# Mutating a minibinder against a streptococcal lipase

## The starting design

The target is a triacylglycerol lipase from Streptococcus, possibly just one domain of it.

Target sequence: MGEEKTVTLDATIPTLDASQLSYEFEKARIKGATDDNVVDRYFKTENKIMPPTFEYVSSFRDPHTGTSGAAFKDTTSGKTIIAYTGTNPDTDLANDAILTDGIGIGVGTGHHYSSAYQFYEDVLKKNDLNPEDVILTGHSLGGNVAQRVALKYNAPKTIVYNSAPLYVPAGAAVGNGLIGNPLIAFASAQNIAEIESDKARFTGSVTRITTEKDPLNIGAVA

Starting binder, 63 residues: MKVVKKEDGSLLVTFDLGDGETLTVPIENLKDRNDDEPTSIYSDPEEDMILLRKFREALKKAQ

The two are predicted to dock like this:
């Protein structure tokens, strides 16, 4: 009988580790790594170390959107952790303007999700997993992707860190100029409607963990 | 480690890191807050990962 603690921190350390590792696998994939060589050639030879309890499963990078992710088996729990990295936080739509500038267009329209969906399906099918065997995670834009995947597949457990929001709020969309382009405005409204529809059917768990740069502002925002 | 449960069901976890430094970590579920509300999200990925590493180490010590 599994008993969930009042503070659901049991999977926090492994999902944090997976979220950090996913950036390293993204970098390796940008340099041409494959599933066959990424651990031995790009990871171990650069003195980068996975947790000893992790086994590499697979990873991906979609060159059209910049969306990427990696999957690891946590041998301590027997769970498979899928960590998404989003659209590359440094260059594509992920710069510091998630609520104000170019990232609002990508997050608002949702064009970056389809390869993340495919990766989820592939990991489960190829490894003969049920959704209960999987924990989704991600940091920043990867958190946006992980939450969207969770909603689409009704995933039982998702933990995200300093995550970008699921969509651009209506007031922020006006401030970002998203309403000024009719095609973007329409795609954004459609994306919001799809997210809200999936949320209505969602029975899983999504936990959002944040760290604040200025701790004096944490209570004021709540 | 100090844990405060807020009225909306979310948690505020605080760690004493020593030397007068504290780390505060809000923990929310998807249904605790509307996604259309602005959030304070730090956008510097390197600084975010430093804070998350501090969280990881503080949580490990508290277990």
């Amino acid at each position: 009988m599994g008993e969930e603690k009042t503070v659901t921190l049991d999977a926090t350390i492994p999902t944090l580790d997976a979220s950090q590792l996913s950036y390293e696998f993204e970098k390796a994939r940008i340099k041409g790594a494959t599933d066959d060589n990424v651990v031995d050639r790009y990871f171990k030879t650069e003195n980068k170390i996975m947790p000893p309890t992790f086994e590499y499963v697979s990873s991906f990078r979609d060159p059209h959107t910049g969306t990427s992710g990696a999957a690891f088996k946590d041998t301590t729990s027997g769970k498979t952790i899928i960590a998404y990295t989003g659209t590359n936080p440094d260059t594509d739509l992920a710069n510091d303007a998630i609520l104000t500038d170019g990232i609002g267009i990508g997050v608002g329209t949702g064009h970056h999700y389809s390869s993340a969906y495919q990766f989820y399906e592939d990991v489960l099918k190829k490894n003969d997993l049920n959704p209960e065997d999987v924990i989704l995670t991600g940091h920043s834009l990867g958190g946006n992707v992980a939450q969207r995947v969770a909603l689409k597949y009704n995933a039982p457990k998702t933990i995200v860190y300093n995550s970008a929001p699921l969509y651009v709020p209506a007031g922020a969309a006006v401030g970002n100029g998203l309403i000024g382009n009719p095609l973007i405005a329409f795609a954004s409204a459609q994306n919001i409607a799809e997210i809200e529809s999936d949320k209505a059917r969602f029975t899983g768990s999504v936990t959002r963990i944040t760290t604040e740069k200025d701790p004096l502002n944490i209570g004021a925002v709540a | 480690m100090k844990v405060v449960k807020k009225e909306d069901g979310s948690l505020l976890v605080t760690f004493d890191l020593g030397d007068g430094e504290t780390l505060t970590v809000p923990i929310e579920n998807l249904k605790d807050r509307n996604d259309d509300e602005p959030t304070s999200i730090y956008s510097d990925p390197e600084e975010d990962m430093i804070l998350l590493r501090k969280f990881r180490e503080a949580l490990k010590k508290a277990q």

The binder's third strand runs alongside a target strand, and binder residues 26, 28 and 30 form backbone hydrogen bonds with target Thr210, Arg208 and Val206. A long loop then crosses the target's surface, and the binder's helix rests against target Thr12, Ile13 and Leu16.

All structures and binding changes here are computed predictions, not measurements. Each mutant is built on the running best and compared with it. Mutated positions always belong to the binder.

## Ile27Val and Glu47Lys

Strand residue Ile27 rests on target Ile209, and loop residue Glu47 forms a salt bridge with target Lys213. Does this mutant send predicted binding up, down or nowhere?

Result: Down. Valine still reaches target Ile209, but Lys47 finds no stable partner and the binder shifts. Placing a positive charge near the target's lysine is a plausible cause.

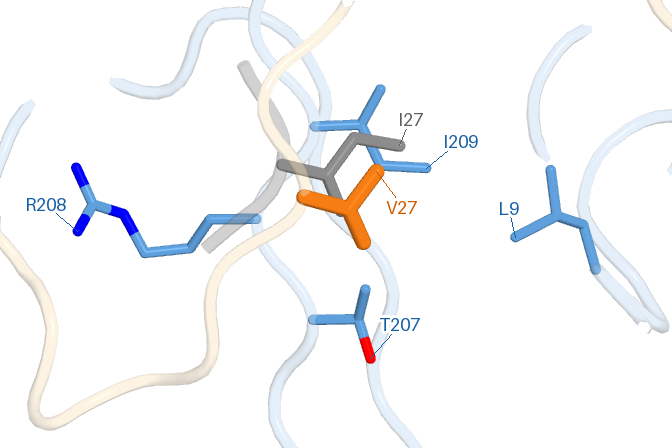
Ile27Val near target Leu9 and Ile209, with the old side chain gray, the new one orange and target residues blue. Here and below, any dashes link polar atoms that lie close in one sampled model; the text follows the consensus of the predictions, so the two can differ.

## Asp35Gln and Glu47Lys

Loop residue Asp35 pairs with target Lys199 and Arg208 and touches Leu166 and Tyr167, while Glu47 pairs with target Lys213. Would these mutations make the binder better or worse?

Result: Worse, in the prediction. Gln35 only grazes the target, and Lys47 again has no partner. Both acids faced positive side chains, so losing their salt bridges probably hurts.

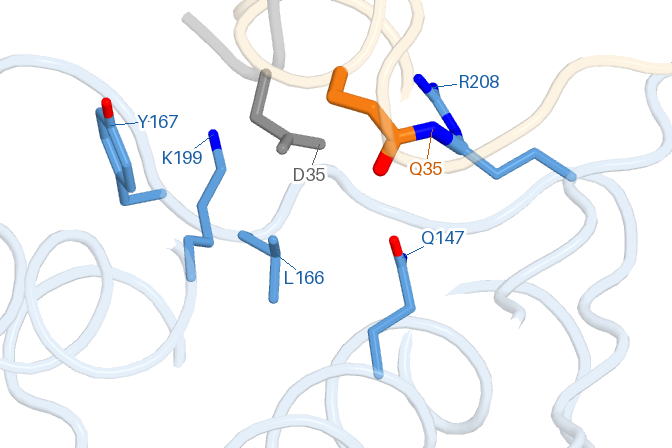
Asp35Gln near target Leu166, Lys199 and Arg208.

## Tyr42Phe and Leu52Arg

In the long loop, Tyr42 brushes target Lys213, and Leu52 lies against target Leu16, His139, Tyr161 and Thr211. Can I make these mutations without losing binding?

Result: Yes, predicted binding holds about steady. Phe42 makes no lasting contact, while Arg52 hydrogen-bonds to target Gln20 and His139, perhaps offsetting the lost hydrophobic packing. The starting design remains the running best.

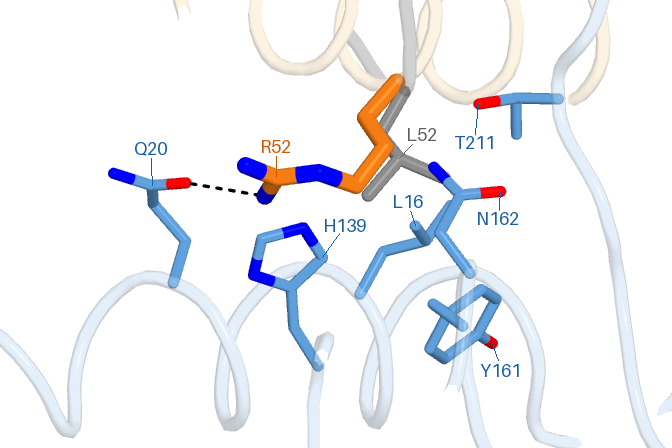
Leu52Arg near target Leu16, Gln20 and His139.

## Val25Thr and Leu59Ile

Strand residue Val25 grazes target Ile209 and Thr210, and helix residue Leu59 touches target Leu9 and Thr12. Up, down or flat?

Result: Predicted binding goes far down. Thr25 meets target Thr211, Ile59 moves to target Ile13, and binder Leu11 and Phe55 each lose a contact. Isoleucine branches near the backbone and may suit the helix less well, but the contacts hardly explain so large a drop.

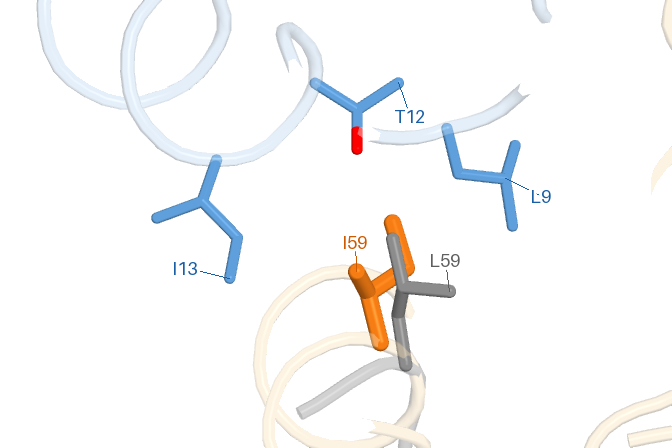
Leu59Ile near target Leu9, Thr12 and Ile13.

## Leu30Ile and Arg33Tyr

Just past the strand, Leu30 touches target Val206 and Arg208, and Arg33 sits near the like charge of that same arginine. Better or worse?

Result: Worse, as modelled. Ile30 reaches target Leu151, Leu166 and Phe202, and Tyr33 hydrogen-bonds to target Gln147. With a repulsion removed and contacts added, the reason for the drop is unclear.

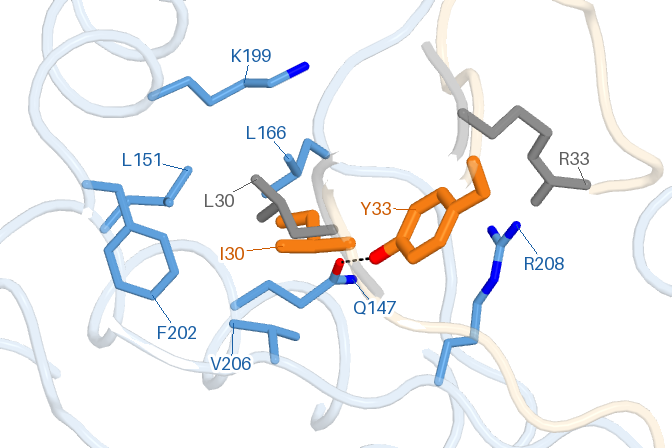
Leu30Ile and Arg33Tyr near target Gln147, Leu151, Phe202 and Arg208.

## Glu28Asp and Leu30Ile

Glu28 and Leu30 pair their backbones with target Arg208 and Val206. Is binding safe with these mutations?

Result: Yes, it is expected to stay about level, and the running best stands. Both backbone bonds survive, Asp28 adds a salt bridge to target Arg208, and Ile30 reaches the same hydrophobic patch as before. Either isoleucine is tolerated and Tyr33 was the earlier problem, or Asp28 compensates.

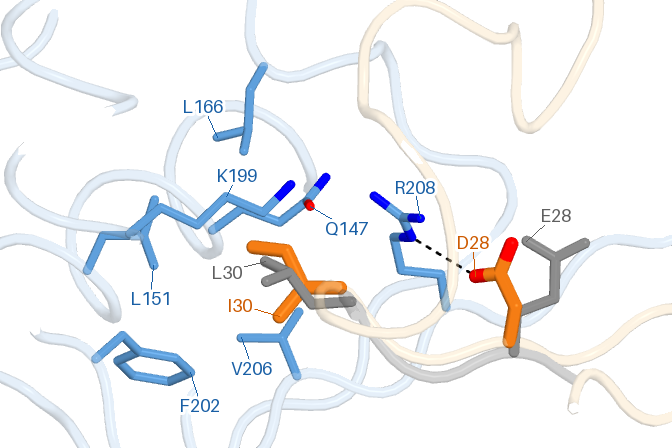
Glu28Asp and Leu30Ile near target Leu151, Val206 and Arg208.

## Lys6Val and Ile27Arg

Lys6, in the first strand, has no regular target contact, while Ile27 leans on target Ile209. Which way does binding move?

Result: Far down in the prediction, which no longer places the binder reliably. New contacts therefore cannot be read. A long, charged arginine probably suits the hydrophobic spot beside target Ile209 poorly, though Val6 may contribute.

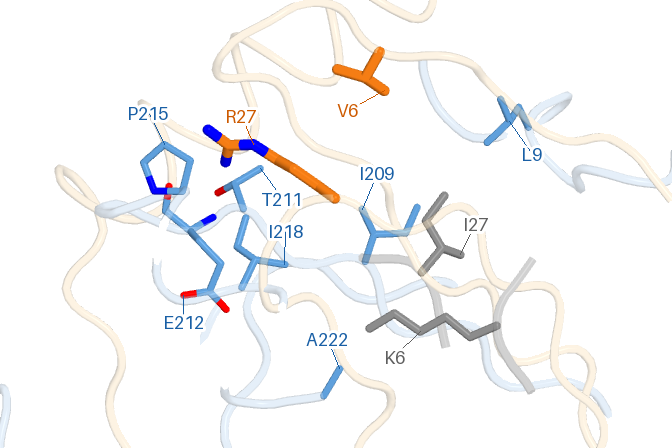
Lys6Val and Ile27Arg laid onto the earlier design's pose, with target Leu9, Ile209 and Thr211.

## Leu30Glu and Met49Arg

Leu30 contacts target Val206 and Arg208, and loop residue Met49 lies against target Gln20, Tyr23 and His139. Would this mutant bind better or worse?

Result: Worse, by prediction. Glu30 forms a salt bridge with target Arg208, and Arg49 leaves the methionine's site for target Asp90. Binder Asp35 loses its own bridge to that arginine, so the new acid may simply compete with it.

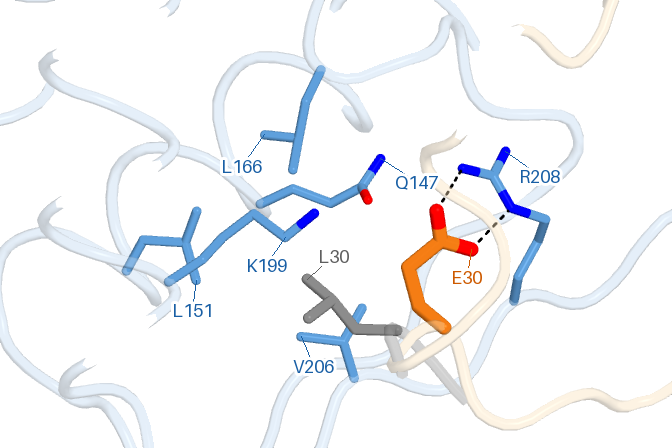
Leu30Glu near target Leu166, Val206 and Arg208.

## Leu30Phe and Ser43Asp

Leu30 sits against target Val206 and Arg208, while loop residue Ser43 skims target Asp96. Can both change without a loss?

Result: No, predicted binding drops. Phe30 spreads across target Leu151, Leu166, Lys199 and Phe202, while Asp43 makes no lasting contact. The ring may crowd the site, or the target's aspartate may repel the new acid.

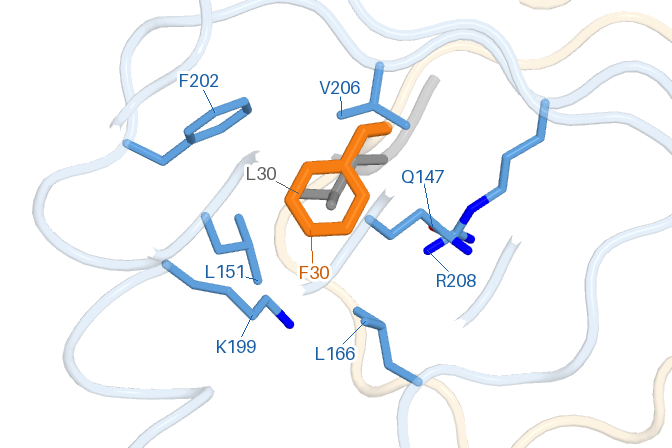
Leu30Phe near target Leu151, Leu166, Lys199 and Phe202.

## Pro26Ile and Asn29Lys

In the third strand, Pro26 touches and hydrogen-bonds to target Thr210, and Asn29 brushes target Val206 and Thr207. Up, down or flat?

Result: Up, as computed, and this becomes the running best. Ile26 keeps the backbone pairing, Lys29 lies along target Thr207, and binder Lys31 gains a hydrogen bond to the backbone of target Phe202. Isoleucine favors strands and has the backbone NH that proline lacks, which may steady the pairing, though either mutation could be responsible.

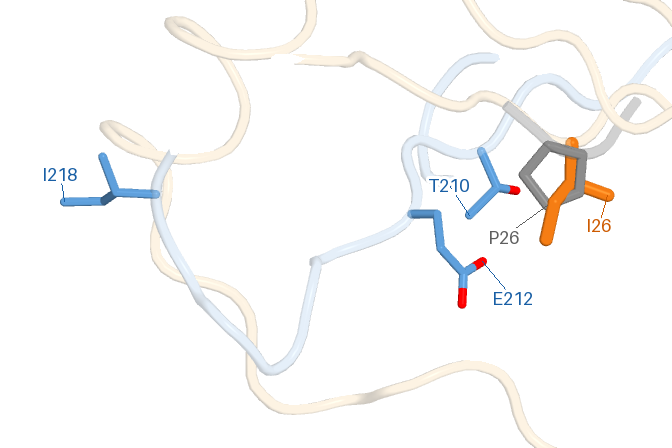
Pro26Ile near target Thr210, Glu212 and Ile218.

## Asn34Met and Leu59Phe

Loop residue Asn34 has no stable partner, and Leu59 touches target Leu9 and Thr12. Would these mutations help or harm?

Result: Neither, in the model, so they are not kept. Met34 settles among target Leu151, Leu166, Phe202 and Val206, and Phe59 meets target Thr12 and Ile13. Binder Leu30 and Lys31 lose hold of target Phe202, and binder Asp35 of target Arg208, so gains and losses may cancel.

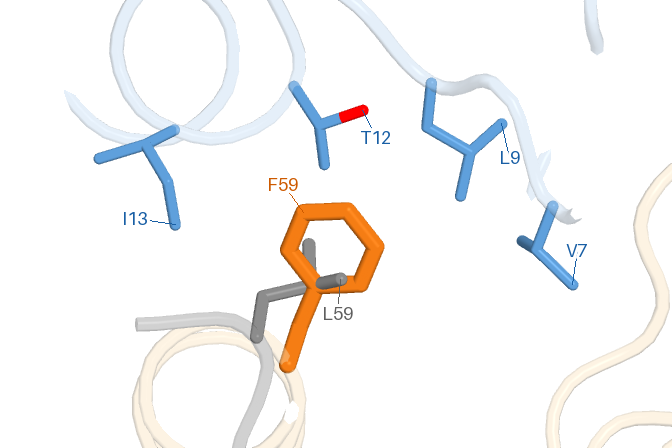
Leu59Phe near target Leu9, Thr12 and Ile13.

## Asp32Asn and Arg33Glu

Loop residue Asp32 makes no regular contact, and Arg33 still lies near target Arg208. Can I make these mutations and keep binding?

Result: Yes, binding is predicted to improve, giving a new running best. Asn32 hydrogen-bonds to the backbone of target Lys199 and Phe202; unlike aspartate, its side chain can donate to backbone carbonyls. Glu33 has no steady partner but removes the like-charge encounter. Both changes could help.

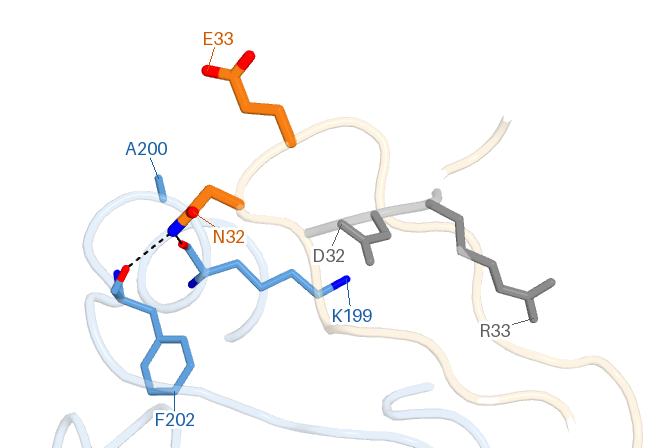
Asp32Asn and Arg33Glu near target Lys199, Ala200 and Phe202, with the old binder laid onto the new pose.

## Glu28His and Leu52Ser

Glu28 pairs its backbone with target Arg208, and Leu52 touches target Leu16, His139, Tyr161 and Thr211. Does binding rise, fall or stay flat?

Result: Predicted binding rises, and both mutations are carried forward. His28 keeps the backbone bond, rests against target Arg208 and adds another hydrogen bond to it. Ser52 lets go of the target, while binder Val25 gains contact with target Ile209 and Thr210. A closer strand fit may outweigh the loss of the leucine, which already seemed dispensable.

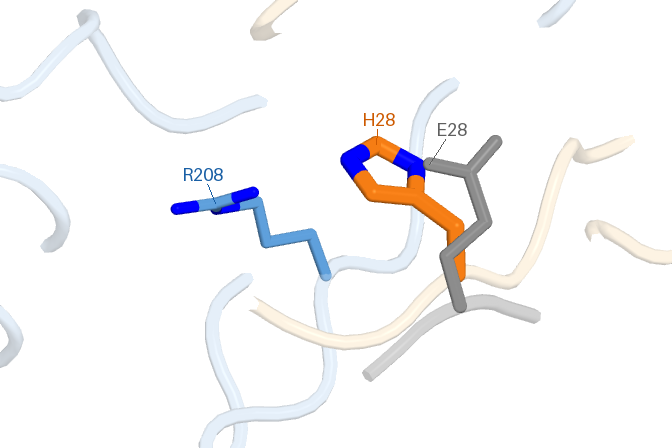
Glu28His beside target Arg208.

## Asn32Leu and Tyr42Leu

Asn32 bonds to the backbone of target Lys199 and Phe202, and Tyr42 now rests on target Leu141. Better or worse?

Result: Far worse, as predicted. Leu32 enters the patch around target Leu151 and Leu166, binder Leu30 loses its packing against target Phe202 and Val206, and Leu42 moves to target Ala94. Leucine cannot replace the asparagine's hydrogen bonds and may displace its neighbor, although losing the tyrosine could also matter.

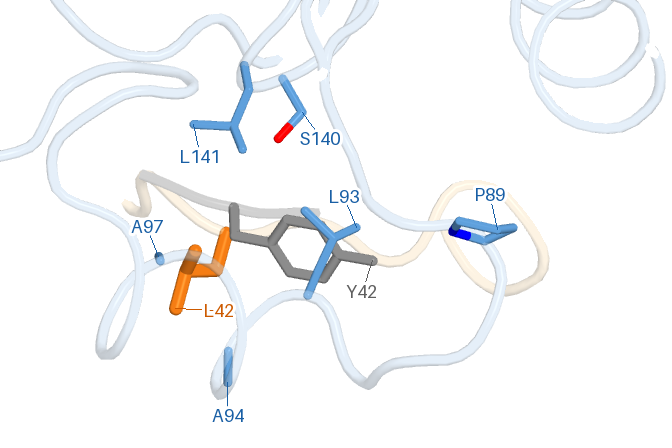
Tyr42Leu near target Ala94, Ser140 and Leu141.

## Asp35Trp and Glu46Asp

Asp35 forms salt bridges with target Lys199 and Arg208, and loop residue Glu46 forms one with target Lys27. Can these change at no cost?

Result: No, binding is expected to fall. Trp35 covers target Leu151, Leu166 and Phe202, while binder Leu30 loses contact with that phenylalanine. The shorter Asp46 hardly reaches target Lys27. Extra hydrophobic packing apparently does not repay the lost salt bridges.

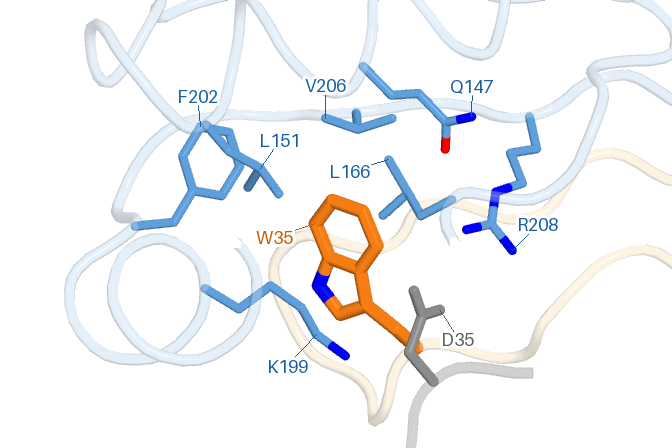
Asp35Trp near target Leu151, Lys199, Phe202 and Arg208.

## Glu37Gln and Gln63Phe

Loop residue Glu37 now forms a salt bridge with target Arg208 and hydrogen-bonds to target Gln147 and the Leu166 backbone. Terminal Gln63 bonds to target Thr12 and the Leu9 backbone. Up, down or flat?

Result: Far down, as modelled. Gln37 still touches target Pro165 and hydrogen-bonds to Arg208, but the salt bridge and other bonds vanish. Phe63 merely rests on target Leu9. Dismantling these polar networks probably explains the drop, though their shares cannot be separated.

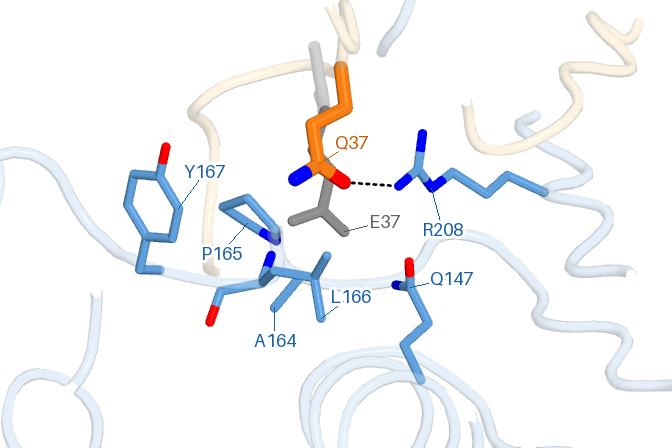
Glu37Gln near target Gln147, Pro165, Leu166 and Arg208.

## His28Tyr and Asn32Trp

His28 touches and bonds to target Arg208, and Asn32 bonds to the backbone of target Lys199 and Phe202. Would this mutant be better or worse?

Result: Far worse in the prediction. Tyr28 preserves the histidine's contacts, but Trp32 only leans on target Lys199, and binder Leu30, Asp35 and Glu37 each lose an interaction. As with leucine here, suspicion falls on the missing asparagine bonds.

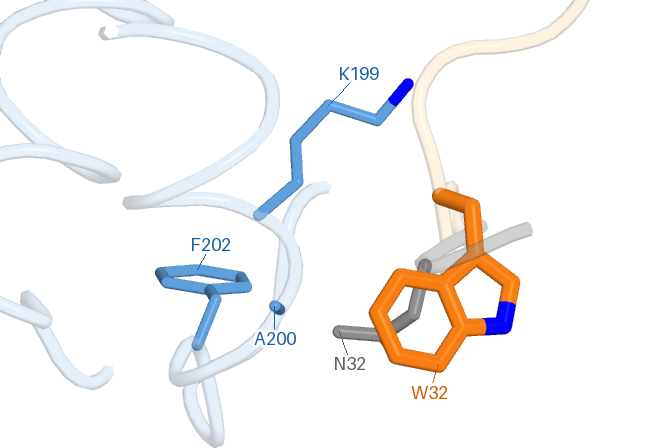
Asn32Trp near target Lys199, Ala200 and Phe202.

## The final design

The overall best carries Pro26Ile, Glu28His, Asn29Lys, Asp32Asn, Arg33Glu and Leu52Ser. It is predicted to bind far better than the start, with a confidently modelled interface.

Final binder: MKVVKKEDGSLLVTFDLGDGETLTVIIHKLKNENDDEPTSIYSDPEEDMILSRKFREALKKAQ

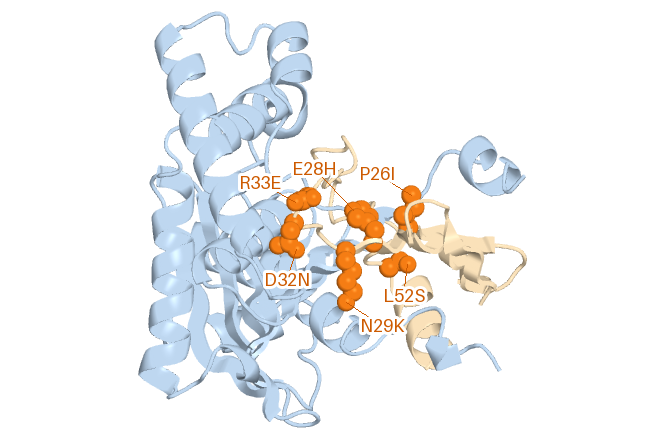
The final complex, with the target pale blue, the binder pale orange and side chains that differ from the start as orange spheres.

## What does this target want from a binder?

Mutations came in pairs, so preferences at single positions are inferences. The predictions favor a binder strand whose residues 24, 26, 28 and 30 pair with the backbone of target Glu212, Thr210, Arg208 and Val206. They favor hydrophobic side chains at 25 and 27 against target Ile209, a strand-forming residue at 26, and histidine at 28 against target Arg208. Leucine at 30 suits the patch around target Leu151 and Phe202.

In the binder's loop, the predictions favor asparagine at 32 for the target's backbone, and acids at 35, 37 and 46 for target Lys199, Arg208 and Lys27. Binder Phe55 and Leu59 supply hydrophobic contact with target Leu16 and Ile13, and Gln63 adds hydrogen bonds beside them. Position 52 need not be hydrophobic.

The predictions argue against arginine at 27, lysine at 47, hydrophobic replacements at 32, and removing the acids that face the target's positive charges. Crowding more bulk into the patch beside binder Leu30 brings no predicted gain.